Side-chain substitutions in a minibinder against a Flavobacteriales esterase

The target is an esterase from a Flavobacteriales bacterium: MRFTAAHAETADSFRAGTLSEHLDIRFSADAEGRLTASMPVDERTVQPMGQLHGGATVALAETLGSVASALLVLPEGRQVVGVEVNANHLKAVRGGRVTATAEPLHIGRTTHVWDVRVRNAANELCAVCRLTNVVLLGPVAPTTP

The starting design is an 86-residue minibinder: SEPIYLAIKFRVVNKEVTELELTPVPQSELEQYAKDNGLQYIARMGNYMFFKDEEGNYYVVVKKKEDATPEQQAEKAKRILEVFFQ

Folding the sequences together gives this model.
């Protein structure tokens, strides 16, 4: 499936009152139809030594892959939940914004696996992440806020 | 006072999204409303909750905002569903 600017705008509309708003995560779609998201490297996202916090990078990757799966499965009336995320941090980042791009490794009936690559403003690879989501087969008990 | 939610019922046919009903529901009544309408939970995305009934209609449930009319909130919910089905 190709993700569009309309998908990204819709994903941005879900930010209010969530971690995405706190981290200023912003969605886009690239020319190849991949869903992308950017996040600042500043006082909101740095670790005590002033570098992008590895946990913030993981939050960016998990947010991106979870939204990508949700966009795919909601028309089928199905729920998706994250079950695993991992990251290898390859390059320190001290400012600007980082951009994550989600590439599907596997889009199965019950399992989605996303490859998420995170790059700095100079387009240098800063982290490699993998996110596994499970697609639930039936309805689950309602959840209230 | 108790928060009010808007429950907005949509029919989706051939990717066309049509609003069928808009119902204000007090927070304390949400569980009973879902039961009365046979709603099966699909997802929560931000402030939006998505459900499907036994007839295949979609419901979007969102907290009523003071700075928007119910009709404005329903129109945004419709656009969100349209993106999902495009």
């Amino acid at each position: 499936m190709r993700f569009t600017a309309a998908h990204a705008e819709t994903a941005d509309s879900f930010r209010a009152g969530t971690l995405s708003e706190h981290l200023d995560i912003r969605f886009s779609a690239d020319a190849e139809g991949r869903l992308t998201a950017s996040m600042p490297v500043d006082e909101r996202t740095v670790q005590p030594m002033g570098q992008l916090h590895g946990g913030a990078t993981v939050a960016l990757a998990e947010t991106l892959g979870s939204v990508a799966s949700a966009l795919l499965v909601l028309p089928e009336g199905r729920q998706v939940v994250g079950v695993e995320v991992n990251a290898n941090h390859l390059k320190a980042v001290r400012g600007g914004r980082v951009t994550a791009t989600a590439e599907p490794l596997h889009i199965g009936r019950t399992t989605h696996v996303w490859d998420v690559r995170v790059r700095n403003a100079a387009n240098e690879l800063c982290a490699v992440c993998r996110l596994t989501n499970v697609v639930l087969l039936g309805p689950v008990a309602p959840t209230t806020p | 006072s108790e928060p009010i939610y808007l429950a907005i019922k949509f029919r989706v046919v051939n990717k066309e999204v049509t609003e069928l009903e808009l119902t204000p529901v007090p927070q304390s009544e949400l569980e009973q409303y879902a039961k009365d309408n046979g709603l099966q939970y699909i997802a929560r995305m931000g402030n939006y909750m998505f459900f499907k009934d036994e007839e295949g209609n979609y419901y979007v449930v969102v907290k009523k905002k003071e700075d928007a009319t119910p009709e404005q909130q329903a129109e945004k919910a419709k656009r969100i569903l349209e993106v999902f089905f495009q």

All structures and binding effects here are computed with a model, not measured.

The first round makes F50M and F84V in the binder. F50, on strand 4, rests against target L74, and F84, on helix 2, against target F14, L71, L74 and P75. Does the variant retain, exceed or fall short of the starting design's binding?

It is predicted to fall far short, with no reliable placement on the target. Shrinking both side chains may leave a hydrophobic patch poorly covered. The start remains the best design so far, and each round builds on whichever design holds that place.

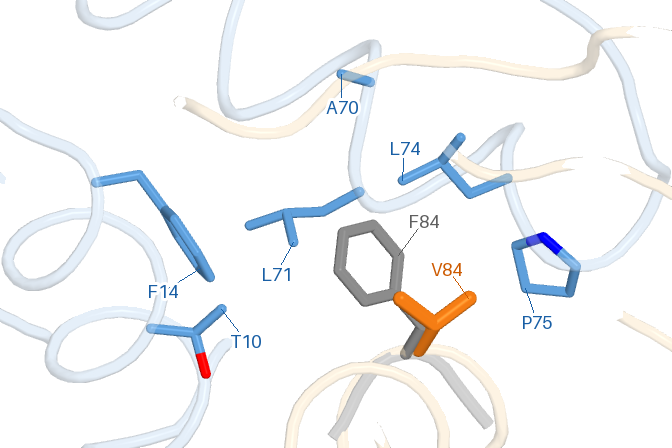
F84V is shown with the old side chain gray, the new one orange, and target residues including F14, L71, L74 and P75 blue. Throughout, dashed lines are the polar contacts of just the one model drawn; only those that persist from model to model count as bonds in the text.

Y48M and K52Y both alter binder strand 4, where Y48 contacts target F14 and K52 grazes target E76 and G77. Which binds more strongly, this variant or the start?

The start does, by a wide predicted margin. The variant's binding mode is uncertain, and either the lost ring at position 48 or the added bulk at 52 could be responsible.

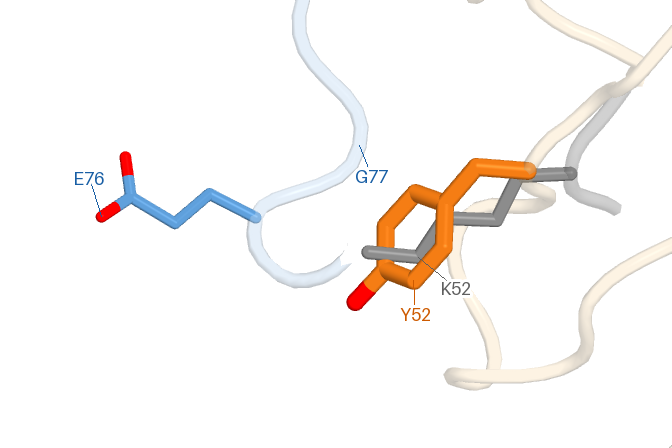
K52Y is shown beside target E76 and G77.

R44A trims a strand 3 arginine that touches target P145, while F84Y adds a hydroxyl to the binder ring facing target F14, L71, L74 and P75. What does the pair do to binding?

It impairs predicted binding and is dropped. No dependable complex emerges, but burying a hydroxyl among nonpolar side chains is one plausible cost.

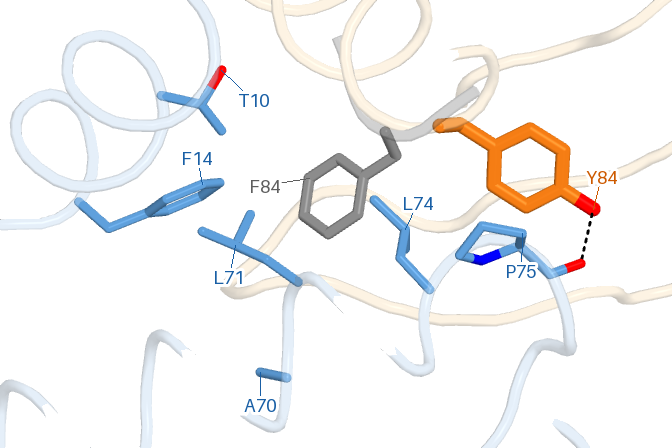
F84Y is shown with target F14, L71, L74 and P75.

K52R and V83R come next. Binder K52 lightly touches target E76 and G77, and binder V83, on helix 2, sits against target A6, H7 and T10. In which direction do they push binding?

Sharply downward, in the prediction, so neither is kept. The model cannot settle on a complex, perhaps because a long, charged arginine fits poorly where valine meets the target helix.

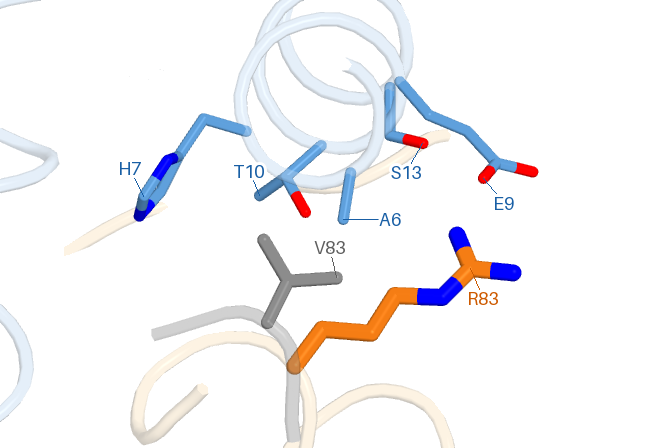
V83R is shown with target A6, H7 and T10.

On binder strand 3, Y41I replaces a ring that contacts target Q79, V140 and P142, and R44F replaces the arginine beside target P145. Do they damage the interface?

No, predicted binding holds about level, and the start stays in place. I41 only brushes target Q79, F44 finds no lasting partner, and binder M45 and M49 lose target L74 and P145, respectively. These contacts may contribute little.

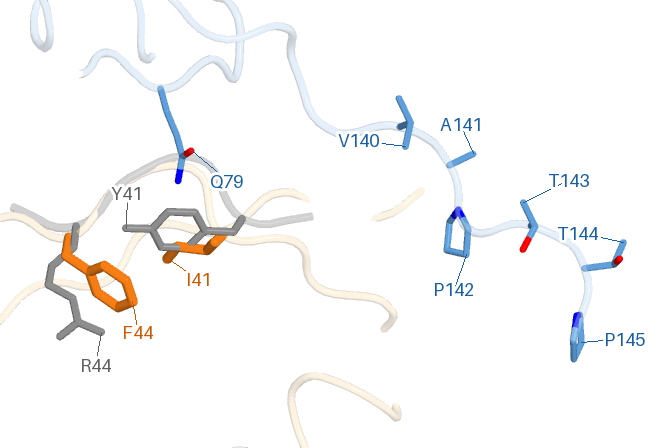
Y41I and R44F are shown with target Q79 and V140 through P145.

F50R changes the binder ring lying on target L74, and F85L changes the helix 2 ring lying on target P75. Does the variant match, beat or trail the start?

It trails far behind in predicted binding and has no trustworthy docked arrangement. A charge against leucine is a likely liability, although F85L may share the blame.

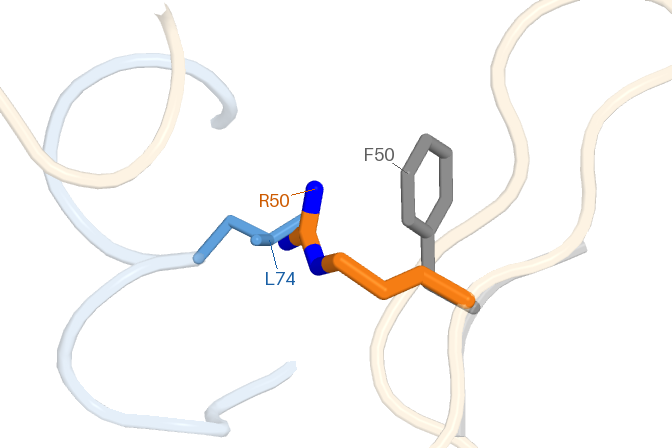
F50R is shown near target L74, with the variant laid onto the earlier design's pose.

This round pairs M45I with V83M. Binder M45 reaches from strand 3 to target F14, A70 and L74, while binder V83 meets target A6, H7 and T10. How does the variant rank against the start?

The start is expected to bind far more strongly, and the variant cannot be placed with confidence. Both substitutions stay hydrophobic, which suggests that shape matters at one or both sites.

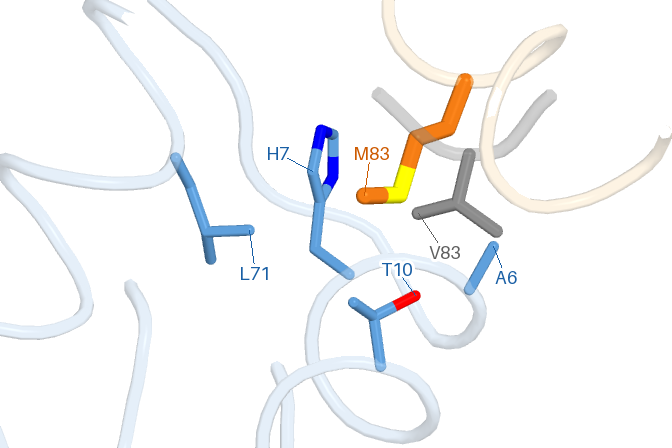
V83M is shown with target A6, H7, T10 and L71.

I42R and A43M enlarge neighbours on binder strand 3. I42 lies against target G77 and R78, and A43 just reaches target L74. What effect do they have on binding?

They weaken it in the model and are discarded. The new contacts are unresolved; repulsion from target R78 and crowding by the methionine are both possible.

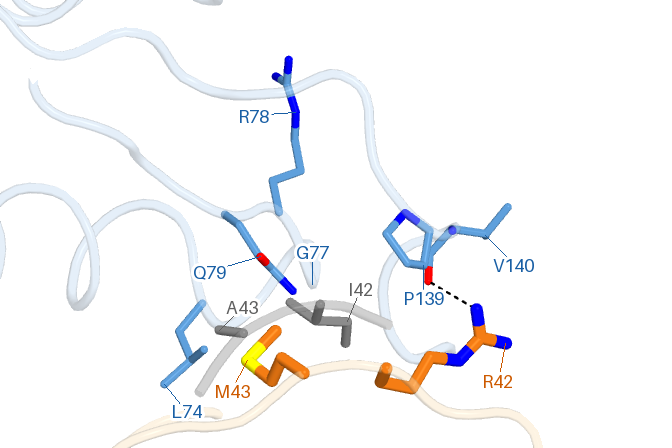
I42R and A43M are shown with target L74, G77, R78 and Q79.

F50V and F85I put branched side chains in place of the binder rings that touch target L74 and P75, respectively. Which way does binding move?

Predicted binding drops steeply, with no convincing complex, so the start stands. Every pair that removes F50 fares badly, hinting that its broad ring matters, though none tests it alone.

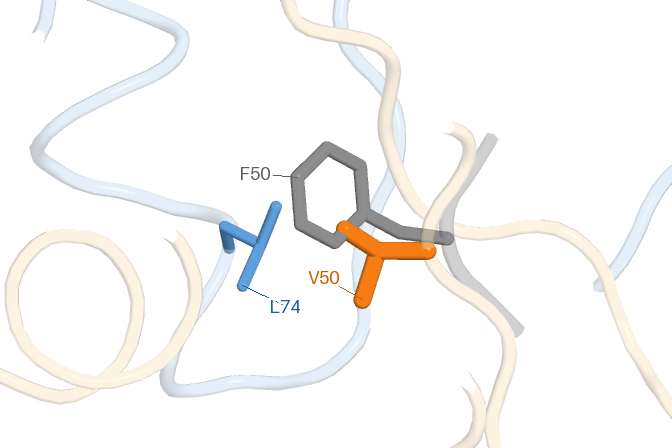
F50V is shown near target L74, with the variant superimposed on the earlier design's pose.

Y58W acts alone on binder strand 5, where tyrosine hydrogen-bonds to the backbone of target P75. Does it harm the interface?

No, predicted binding benefits greatly, and this becomes the best design so far. W58 only skims target L74, P75 and G77, so its own contacts hardly explain the gain. Elsewhere, binder A43 takes over from Y41 against target Q79, and binder K76 gains a hydrogen bond to target S13, while binder I42 and V83 lose target R78 and T10, respectively. The larger ring may seat the whole binder a little differently.

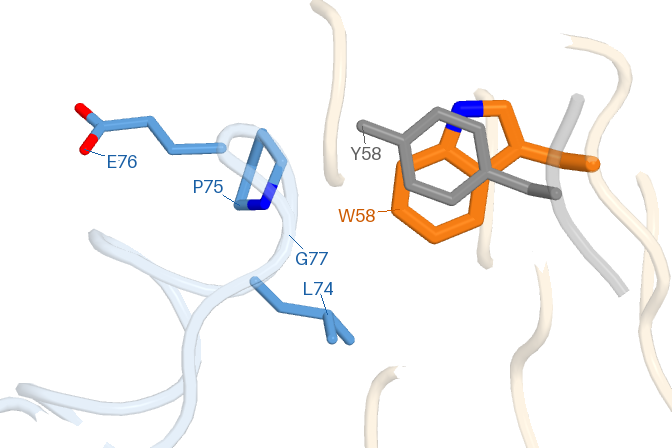
Y58W is shown with target L74, P75, E76 and G77.

With W58 in place, M45T shortens the binder side chain that reaches target F14, A70 and L74. Is binding retained, improved or reduced?

It is predicted to be much reduced, with no clear bound position, so M45 stays. Threonine is polar and branches close to the backbone, and probably cannot fill this nonpolar site as flexible methionine does. The earlier isoleucine shares that branching.

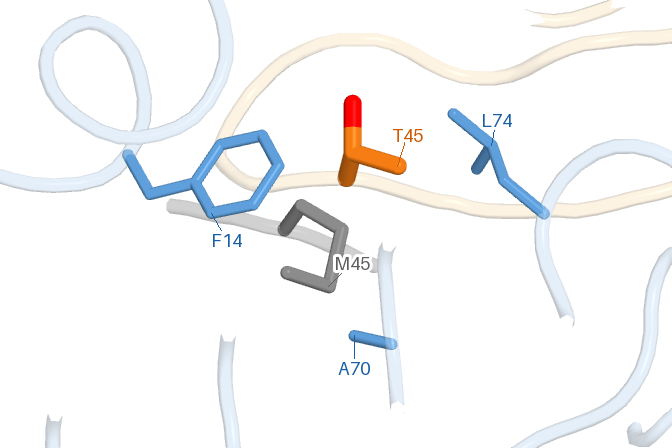
M45T is shown with target F14, A70 and L74.

I80Y alters a residue on binder helix 2 that nestles against target T10 and F14. Which binds more strongly, the variant or the best design so far?

The model strongly prefers the best design so far and finds no reliable fit for the variant. Tyrosine may be too bulky for the space between the binder and target helices.

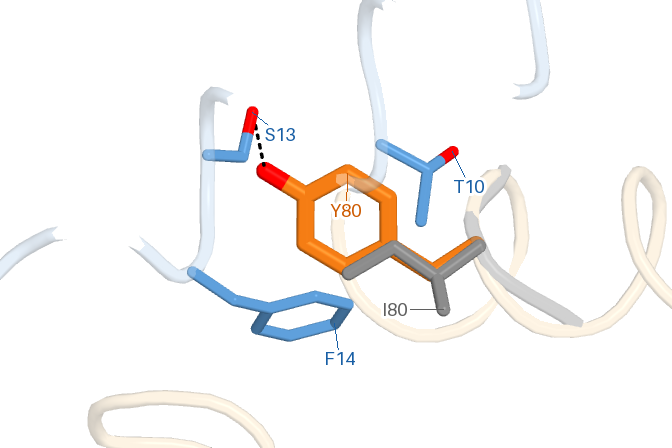
I80Y is shown with target T10, S13 and F14.

G46M adds a side chain to a binder loop glycine that grazes target F14, A16 and T18. W58Y restores tyrosine where tryptophan skims target L74, P75 and G77. What do they do to binding?

They severely impair predicted binding, leave the complex undefined and are not kept. Undoing Y58W could account for the loss, so the effect of G46M remains unknown.

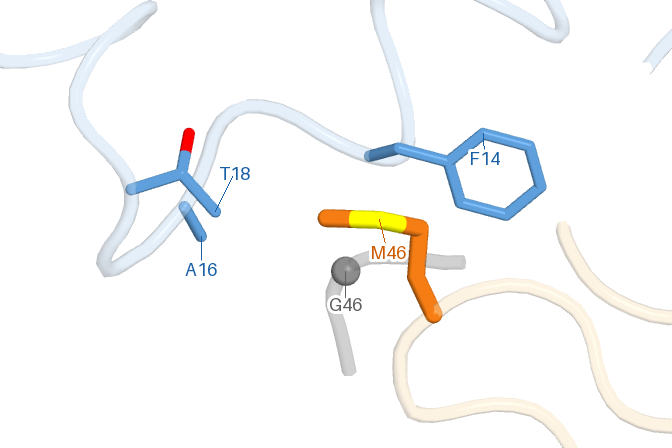
G46M is shown with target F14, A16 and T18.

Q40M changes a strand 3 residue in faint contact with target P139, and Y48K changes the binder ring now resting on target S13 and F14. Do they push binding up or down?

Far down, by prediction, and both are dropped. M40 settles against target P139 and binder W58 draws closer to target L74 and G77, but K48 only brushes the tyrosine's former partners. Binder Y41, A43 and M49 also lose target P142, Q79 and P145, respectively. Lysine is probably a poor replacement for a ring beside target F14.

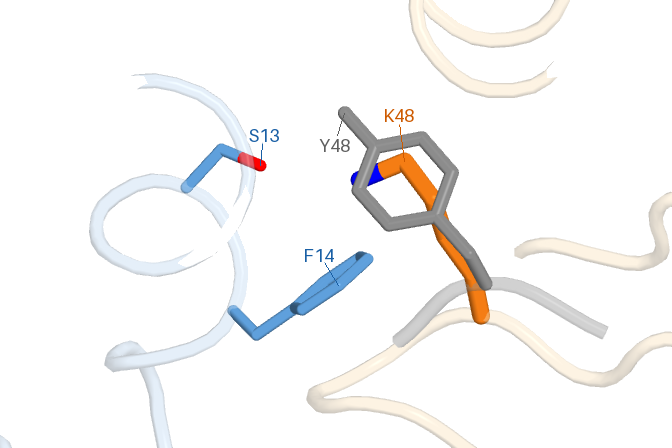
Y48K is shown with target S13 and F14.

Y5L replaces a strand 1 tyrosine that contacts target P145, and N47Q lengthens a binder loop residue that just reaches target A16. Does the interface suffer?

No, predicted binding improves, and both substitutions are carried forward. L5 has no persistent target contact, while Q47 now rests against target A16. Glutamine's extra methylene may supply useful reach, but the two effects cannot be separated.

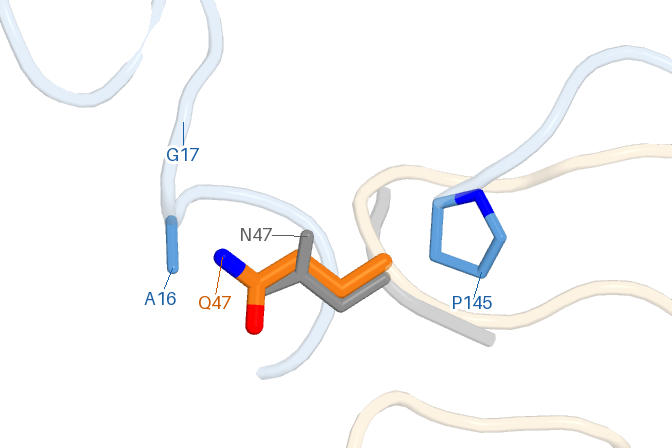
N47Q is shown with target A16, G17 and P145.

Q47L exchanges the binder amide beside target A16 for a hydrocarbon. Does the variant retain, exceed or fall short of the binding of the best design so far?

It retains about the same predicted binding, and Q47 stays. Leucine also lies against target A16, suggesting that this contact does not need an amide.

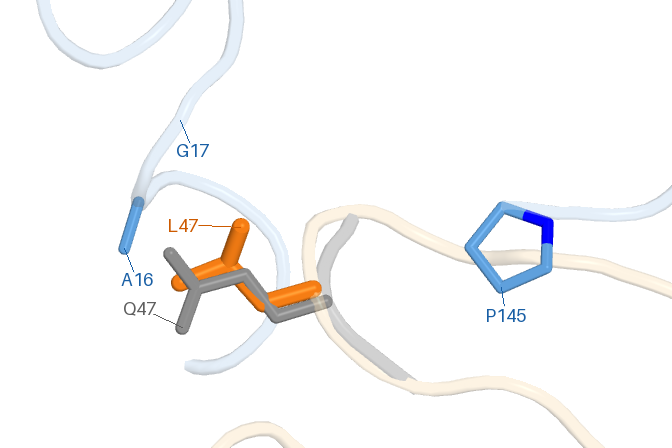
Q47L is shown with target A16, G17 and P145.

Y48L, on its own, replaces the strand 4 ring that covers target S13 and F14. Which binds more strongly, the leucine or the tyrosine version?

The tyrosine version is predicted to, and it is kept. L48 makes no sustained target contact. Binder K76 loses its hydrogen bond to target S13, and target L74 trades binder M45 for F50 and W58. Together with the methionine and lysine variants, this suggests that position 48 needs tyrosine's size and flat face more than mere hydrophobicity.

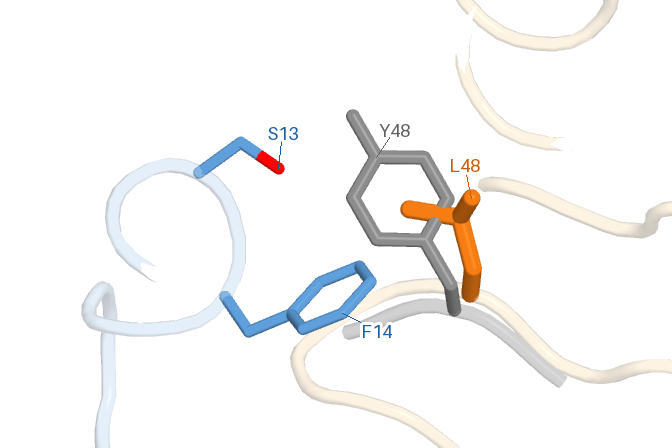
Y48L is shown with target S13 and F14.

F51Y adds a hydroxyl to a strand 4 residue with no regular target contact, and F84L reduces the binder side chain facing target F14, L71, L74 and P75. What does this do to binding?

It enhances predicted binding, and both substitutions are kept. Y51 grazes target A141, while L84 holds target L71, L74 and P75 but gives up F14. Binder Q47 gains a hydrogen bond to the backbone of target A16, and binder I42 and F50 engage target R78 and L74, respectively. Binder M45 loses target L74, and binder Q86 loses its hydrogen bond to target T4. Leucine may fit where valine is too short and tyrosine too large or polar, though every change at 84 comes with a second substitution.

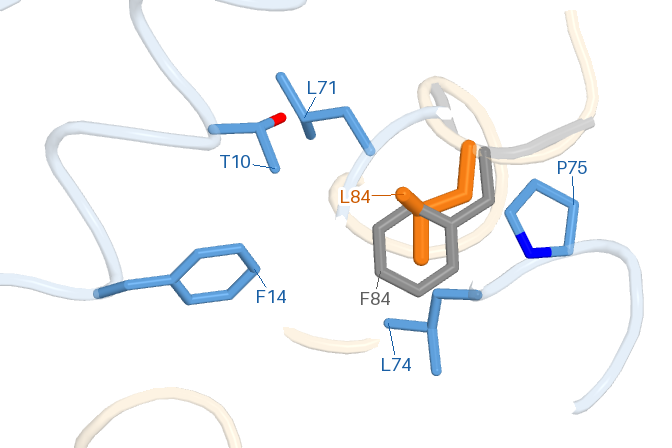
F84L is shown with target F14, L71, L74 and P75.

M45V and Q47V introduce two valines. Binder M45 contacts target F14 and A70, and binder Q47 both touches target A16 and hydrogen-bonds to its backbone. In which direction does binding go?

Downward in the model, so neither is adopted. V45 keeps target F14 but loses A70, and V47 touches target A16 without the hydrogen bond. Since leucine is tolerated at 47 and threonine is costly at 45, lost reach at 45 seems the likelier cause.

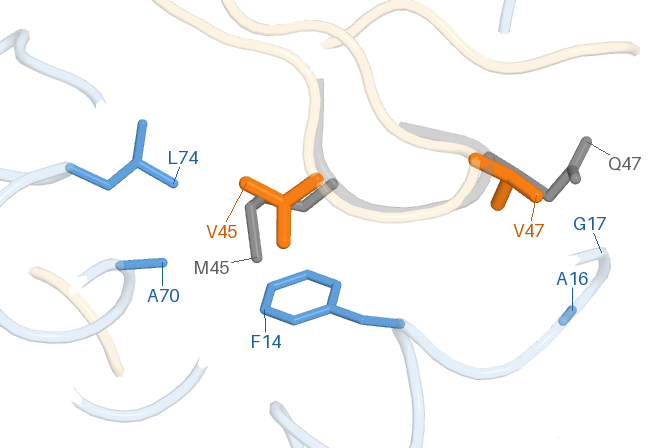
M45V and Q47V are shown with target F14, A16 and A70.

The best design overall carries Y5L, N47Q, F51Y, Y58W and F84L. Its interface is modelled with confidence, and it is predicted to bind far better than the start.

Its sequence is: SEPILLAIKFRVVNKEVTELELTPVPQSELEQYAKDNGLQYIARMGQYMFYKDEEGNWYVVVKKKEDATPEQQAEKAKRILEVLFQ

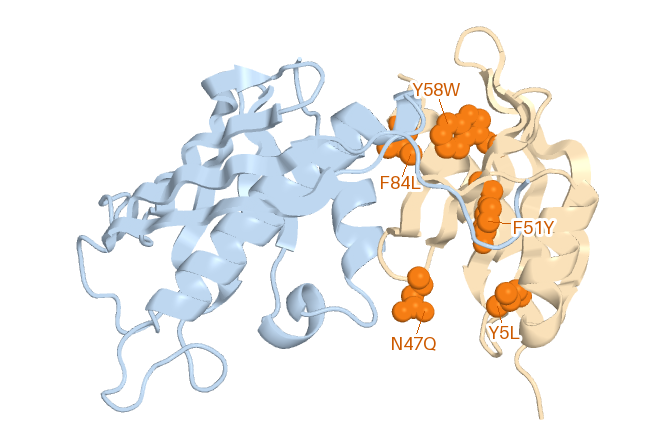
The final complex is shown with the target pale blue, the binder pale orange and the side chains that differ from the start as orange spheres.

The predictions favor a binder that closely covers the target's hydrophobic helical surface at F14, A70, L71, L74 and P75. Single substitutions give the firmest guidance on the binder: a long, flexible methionine at 45, tyrosine at 48 and compact isoleucine at 80 around target F14, and tryptophan at 58 beside target L74, P75 and G77. Paired substitutions more tentatively support binder F50 and L84 on that surface, F85 on target P75, I42 on target G77 and R78, and a small V83 against target A6 and H7.

At the rim, the favored design has hydrogen bonds from binder K76 to target S13, from binder Q47 to the backbone of target A16, and from the backbone of binder I42 to target Q79. Binder position 47 also accepts leucine, and positions 5, 41 and 44, near the target's tail, appear tolerant of change. The predictions argue against short, branched residues at 45, losing the ring at 48 or 50, a bulky ring at 80, and new charges within the hydrophobic contact area.